Scientist: The target is a bacterial asparaginase: MAQENVQVPITGKIISVNVKAGDAVQEGDIICILESMKMENPILAPTGGTIAQIGVVADQTVKPGDTIAVIEYE

The starting minibinder is: SLEEEFEREAARLKAESLRSFWRLQRRAQRLRREGASPEAIERAQEEMERNLERYMRKEDRLIERYRRRAAQ

This is the structural model for those sequences.
């Protein structure tokens, strides 16, 4: 079983977290909404799988490299 | 109407920005997974920031054009 560590790509603030541990996701599903430069940017699942953990909460300020979620996949 | 035209144009611009952001996010994610150099990762971050800055400038110009037309 492989893991994908979905990381924050740019500095910003988490507006919402749209999944929870245990959720099944497909590539392109919204994991969270990241606000940067006044724009809300969906952070999308880069692969399908199951959410193993969530590393952010709504209203959290984040920096590049912070873990958003870990996806387990085949 | 003028408002409907503005809303359509703003939606198109936002959609273009989001598609570009998604593409850049996937690239940055791949670079990190592959252990790319700190410099390559920094360049990818800067590219994403420039993409958002471009969208903001285009949106500002669109809003200004709409306001000028609405005032005429």
């Amino acid at each position: 079983m492989a893991q994908e560590n979905v990381q924050v790509p740019i500095t910003g603030k988490i507006i919402s977290v749209n999944v929870k541990a245990g959720d099944a996701v497909q590539e392109g599903d919204i994991i969270c909404i990241l606000e940067s430069m006044k724009m809300e940017n969906p952070i999308l699942a880069p692969t399908g799988g199951t959410i193993a953990q969530i590393g952010v909460v709504a209203d959290q300020t984040v920096k590049p490299g912070d873990t958003i979620a870990v996806i387990e996949y085949e | 109407s003028l408002e409907e035209e503005f809303e359509r144009e703003a939606a198109r611009l936002k959609a273009e920005s989001l598609r570009s952001f998604w593409r850049l996010q996937r690239r940055a994610q791949r670079l990190r997974r592959e252990g790319a150099s700190p410099e390559a990762i920094e360049r990818a971050q800067e590219e994403m920031e420039r993409n958002l800055e471009r969208y903001m400038r285009k949106e500002d110009r669109l809003i200004e054009r709409y306001r000028r037309r609405a005032a005429q």

Colleague: The structures and binding outcomes here are all predictions, with no measurements behind them.

Scientist: What happens with proline in place of the binder's Arg32 and phenylalanine in place of Tyr55?

Colleague: Predicted binding is about the same, so the starting design remains the template, the best so far. Phe55 rests on target Met39 as tyrosine does, suggesting the hydroxyl is dispensable. Pro32 gives up most of arginine's contact with target Gln7.

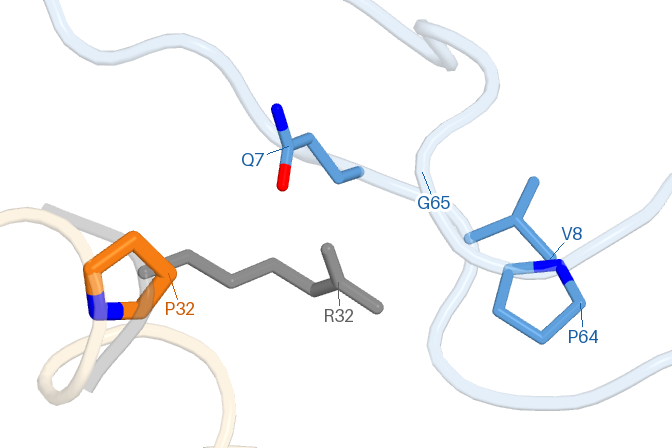
Proline (orange) in place of Arg32 (gray), with target Gln7 and Pro64 in blue. Here and below, any dashes link polar atoms that lie close in one sampled model; the discussion ignores those that don't recur across predictions.

Scientist: And phenylalanine in place of both Glu49 and Met56?

Colleague: The calculation disfavors this variant. In the template's second helix, Glu49 lies against target Met37 and Met56 grazes it. Two rings might crowd that loop, but the variant cannot be placed reliably enough to tell.

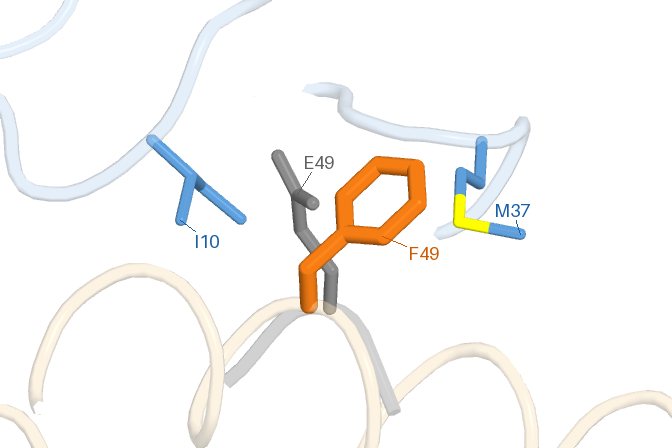
Phenylalanine in place of Glu49, with target Ile10 and Met37.

Scientist: What about arginine in place of Gln29, with alanine in place of Leu52?

Colleague: Predicted binding is far weaker, and no dependable complex emerges. The template's Gln29 hydrogen-bonds to target Glu4 and the backbone of Asn5 and Gln7, while its Leu52 covers target Ser36 and Met37. Arginine may fit that network poorly, and alanine offers little packing surface.

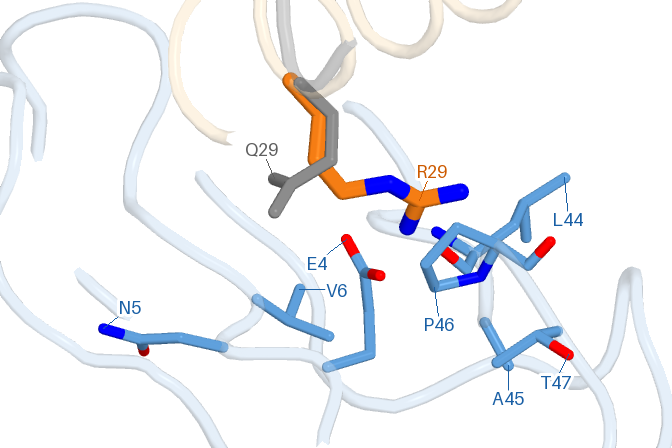
Arginine in place of Gln29, overlaid on the template's pose, with target Glu4, Asn5 and Val6.

Scientist: Leucine in place of Gln45 and lysine in place of Met56?

Colleague: The modelled interaction gets weaker. Position 45 shifts from target Pro64 to Pro9, and Lys56 meets target Met39. Meanwhile, binder Gln25 loses target Ile43 and binder Met48 loses target Ile10, which may outweigh the new contacts.

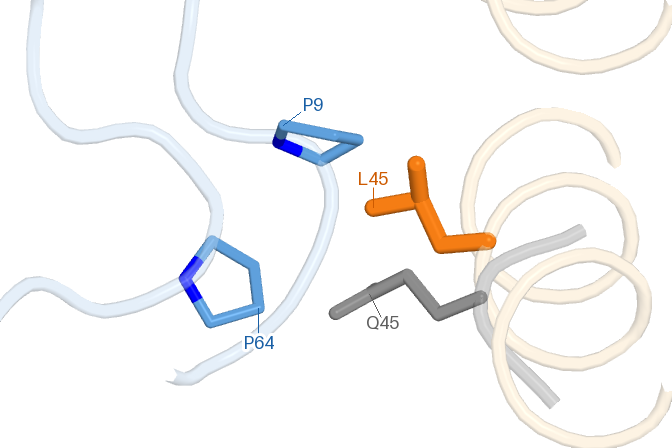
Leucine in place of Gln45, with target Pro9 and Pro64.

Scientist: How about isoleucine in place of Ser17 and methionine in place of Glu49?

Colleague: These substitutions are expected to reduce affinity. Ile17 settles against target Met39, and Met49 reaches target Ile10 as well as Met37. However, binder Leu52 and Tyr55 lose target Met37 and Met39 respectively, so hydrophobic packing seems merely redistributed.

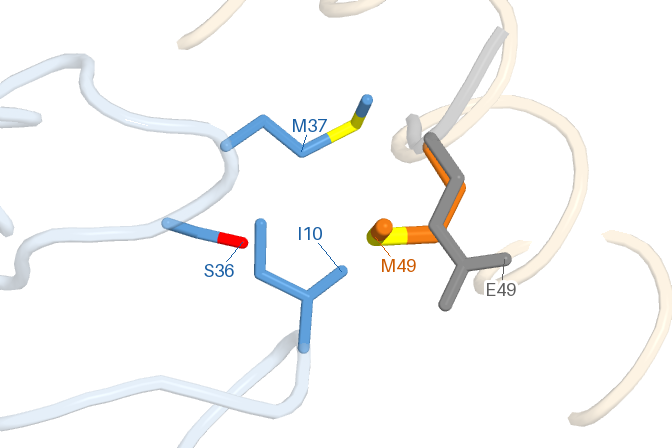
Methionine in place of Glu49, with target Ile10, Ser36 and Met37.

Scientist: Phenylalanine in place of Leu18, glutamate in place of Arg32 and aspartate in place of Glu49?

Colleague: That variant is strongly disfavored by the calculation. The original residues touch target Met39, Gln7 and Met37 respectively. Their replacements add bulk, reverse a charge and shorten a side chain, but with the binder's placement uncertain, contacts cannot identify the cause.

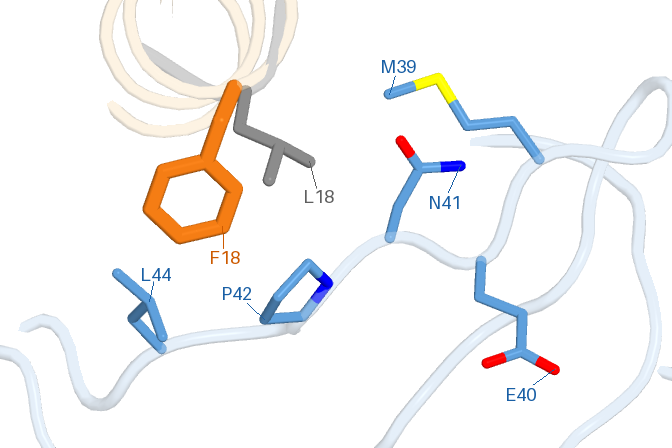
Phenylalanine in place of Leu18, overlaid on the template's pose, with target Met39 and Pro42.

Scientist: What about arginine in place of Leu18 and isoleucine in place of Trp22?

Colleague: The modelled interaction gets much stronger, and this variant becomes the template. Position 18 moves from target Met39 to Pro42, and Ile22 keeps tryptophan's contact with target Leu44 while adding Pro42. Binder Phe21 also reaches that proline, and binder Gln25 hydrogen-bonds to its backbone. Removing the bulky indole may let the first helix sit better along this strand, although neither substitution is isolated. The gain comes despite binder Gln29 losing its hydrogen bonds to target Glu4, Asn5 and Gln7.

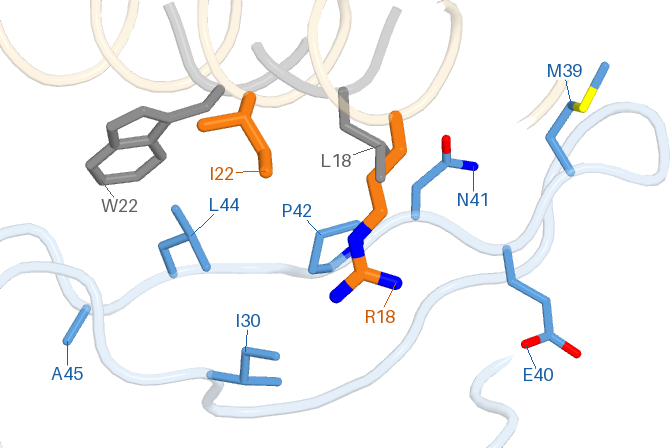
Isoleucine in place of Trp22 and arginine in place of Leu18, with target Met39, Pro42 and Leu44.

Scientist: Leucine in place of Arg18, histidine in place of Phe21 and methionine in place of Gln25?

Colleague: Predicted binding becomes far weaker, with no trustworthy bound arrangement. The template's Phe21 sits among target Ile10, Asn41, Pro42 and Ile43, a largely nonpolar patch that may suit histidine poorly. Methionine also cannot reproduce glutamine's hydrogen bonds, and the reversion at 18 could contribute.

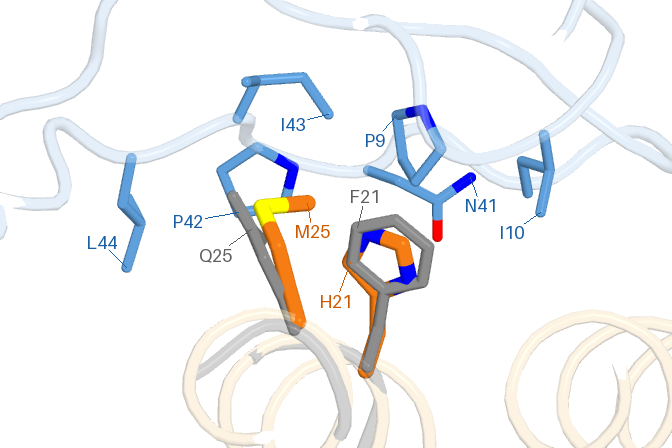
Histidine in place of Phe21 and methionine in place of Gln25, overlaid on the template's pose, with target Ile10, Pro42 and Ile43.

Scientist: And alanine in place of Gln25, with lysine in place of Arg33?

Colleague: Expected affinity hardly changes, so the template stays. Ala25 gives up the hydrogen bonds to the backbone of target Pro42 and Leu44. Possibly in compensation, Lys33 forms a salt bridge with target Glu4, and binder Gln29 trades its bond to target Leu44 for its original network.

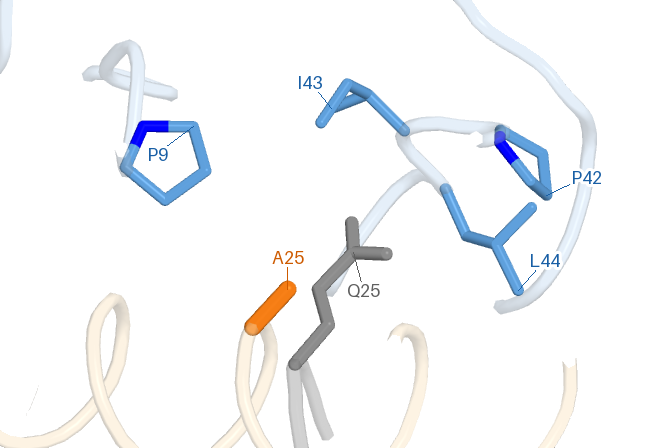
Alanine in place of Gln25, with target Pro9, Pro42 and Leu44.

Scientist: Leucine in place of Phe21 and valine in place of Ile22?

Colleague: This pair is expected to reduce affinity sharply. The variant has no reliable placement, whereas the template's two residues cover the target strand from Asn41 to Leu44. Both replacements are hydrophobic but smaller, suggesting that size and shape matter here.

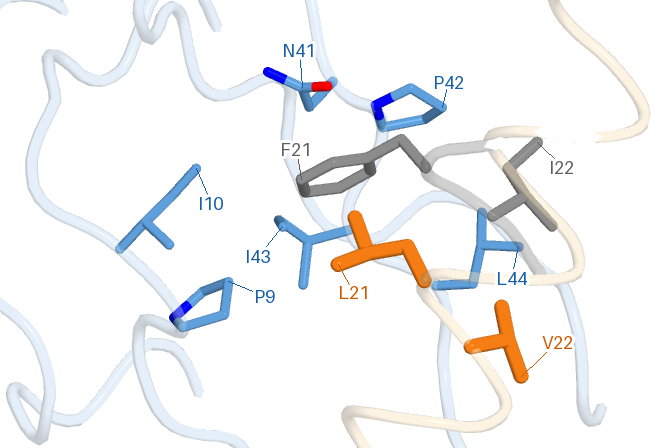
Leucine in place of Phe21 and valine in place of Ile22, with target Pro42, Ile43 and Leu44.

Scientist: What of methionine in place of both Arg18 and Gln25, plus isoleucine in place of Leu52?

Colleague: The modelled interaction gets much weaker. Both methionines retain their predecessors' packing, but glutamine's hydrogen bonds disappear and binder Phe21 loses target Pro42. Ile52 keeps target Met37 and Met39 while losing Ile10 and Asn41, perhaps because it branches nearer the backbone than leucine.

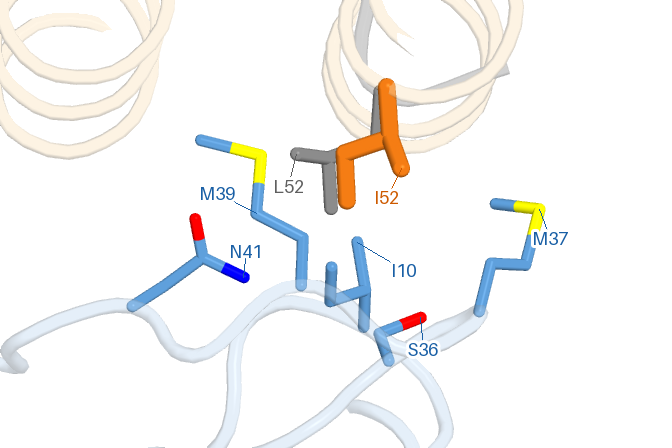
Isoleucine in place of Leu52, with target Ile10, Met37, Met39 and Asn41.

Scientist: Glutamine in place of Lys14 and lysine in place of Arg32?

Colleague: Predicted binding is essentially unchanged, and neither substitution is kept. Both positions look peripheral: Gln14 loses a faint contact with target Met39, and Lys32 only brushes target Asn5 and Gln7.

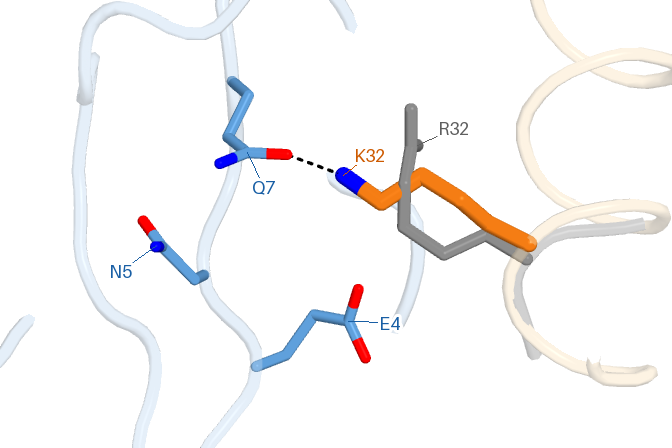
Lysine in place of Arg32, with target Glu4, Asn5 and Gln7.

Scientist: How about serine in place of Lys14 and glutamate in place of Met48?

Colleague: The calculation heavily disfavors them. Met48 rests on target Pro9, whereas Glu48 only skims target Pro9 and Ile10. Ser14 makes no lasting contact, but neither does the tolerated Gln14, so a charge beside that nonpolar loop is the likelier cause.

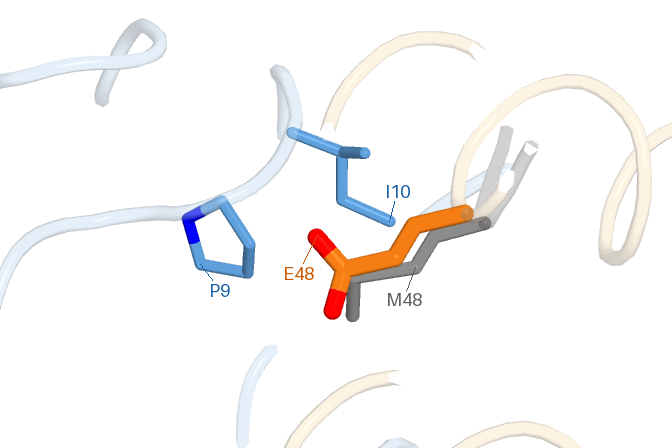
Glutamate in place of Met48, with target Pro9 and Ile10.

Scientist: Leucine in place of Gln25, tyrosine in place of Gln29 and leucine in place of Glu49?

Colleague: Together they are expected to enhance affinity, and all three enter the template. Leu25 forfeits glutamine's hydrogen bonds but touches target Pro9 alongside Ile43 and Leu44. Tyr29 preserves the hydrogen bond to target Leu44's backbone and the contact with Pro46. Position 49 moves from target Met37 to Ile10, and binder Phe21 loses that isoleucine. Better nonpolar coverage may explain the gain, though no single substitution can take the credit.

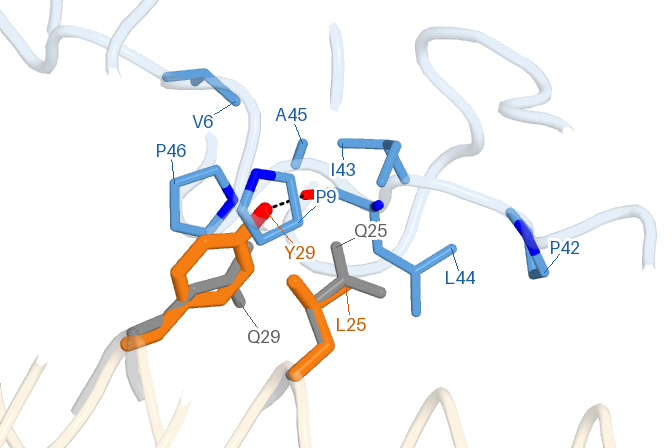
Leucine in place of Gln25 and tyrosine in place of Gln29, with target Pro9, Ile43, Leu44 and Pro46.

Scientist: And glutamine in place of both Tyr29 and Arg32, with alanine in place of Leu52?

Colleague: Predicted binding is weaker. Gln29 keeps tyrosine's contacts, and Gln32 adds a hydrogen bond to target Asn5's backbone. But where Leu52 spans target Ser36, Met37, Met39 and Asn41, alanine reaches only Met37, a plausible source of the decline.

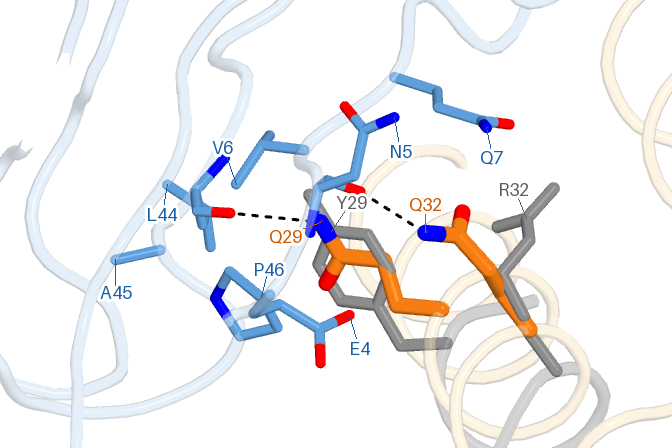
Glutamine in place of Tyr29 and Arg32, with target Asn5, Gln7, Leu44 and Pro46.

Scientist: Leucine in place of Ala28, with glutamate in place of both Arg54 and Met56?

Colleague: The modelled interaction stays about level, and the template stands. Leu28 gains target Pro9, while Glu56 keeps target Met37 but loses Lys38, so these effects may cancel. Position 54 has no consistent target contact either way.

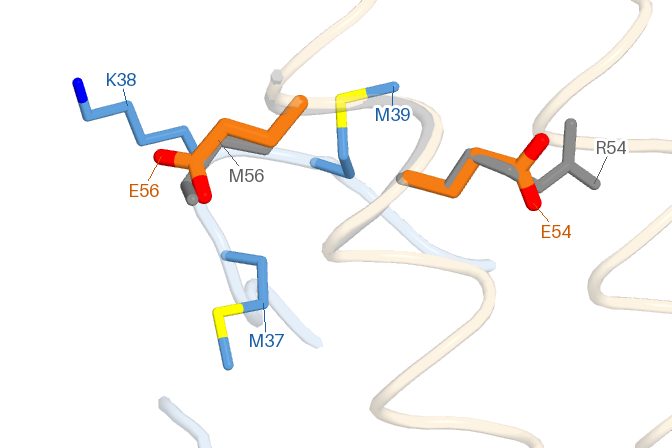
Glutamate in place of Met56 and Arg54, with target Met37, Lys38 and Met39.

Scientist: Which design comes out best overall?

Colleague: The one carrying Arg18, Ile22, Leu25, Tyr29 and Leu49. Its interface is confidently modelled, and its predicted binding is far stronger than the starting design's. Its sequence is: SLEEEFEREAARLKAESRRSFIRLLRRAYRLRREGASPEAIERAQEEMLRNLERYMRKEDRLIERYRRRAAQ

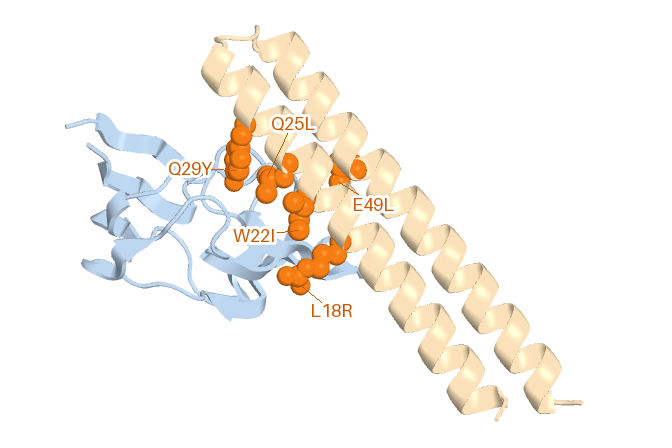
The whole final complex, with the target pale blue, the binder pale orange and side chains that differ from the start as orange spheres.

Scientist: So what does this target want from a binder?

Colleague: The predictions favor closely fitted, mostly nonpolar packing along target Asn41 to Pro46. The binder's first helix supplies it through long Arg18, aromatic Phe21, aliphatic Ile22 and Leu25, and Tyr29, which also hydrogen-bonds to the target backbone. On the second helix, they favor hydrophobic Met48 and Leu49 against target Pro9 and Ile10, and Leu52 across the target's Met37 to Met39 region. Binder positions 14, 32 and 54 appear more tolerant.

The calculation disfavors variants that shrink the binder's Phe21 and Ile22, put glutamate at 48, or replace Leu52 with alanine or isoleucine, although each lesson comes from combined substitutions. Hydrophobicity alone is not enough: phenylalanine and methionine at 49 both occur in disfavored variants. The predictions favor added packing that leaves the binder well seated on the target strand and its neighboring loops.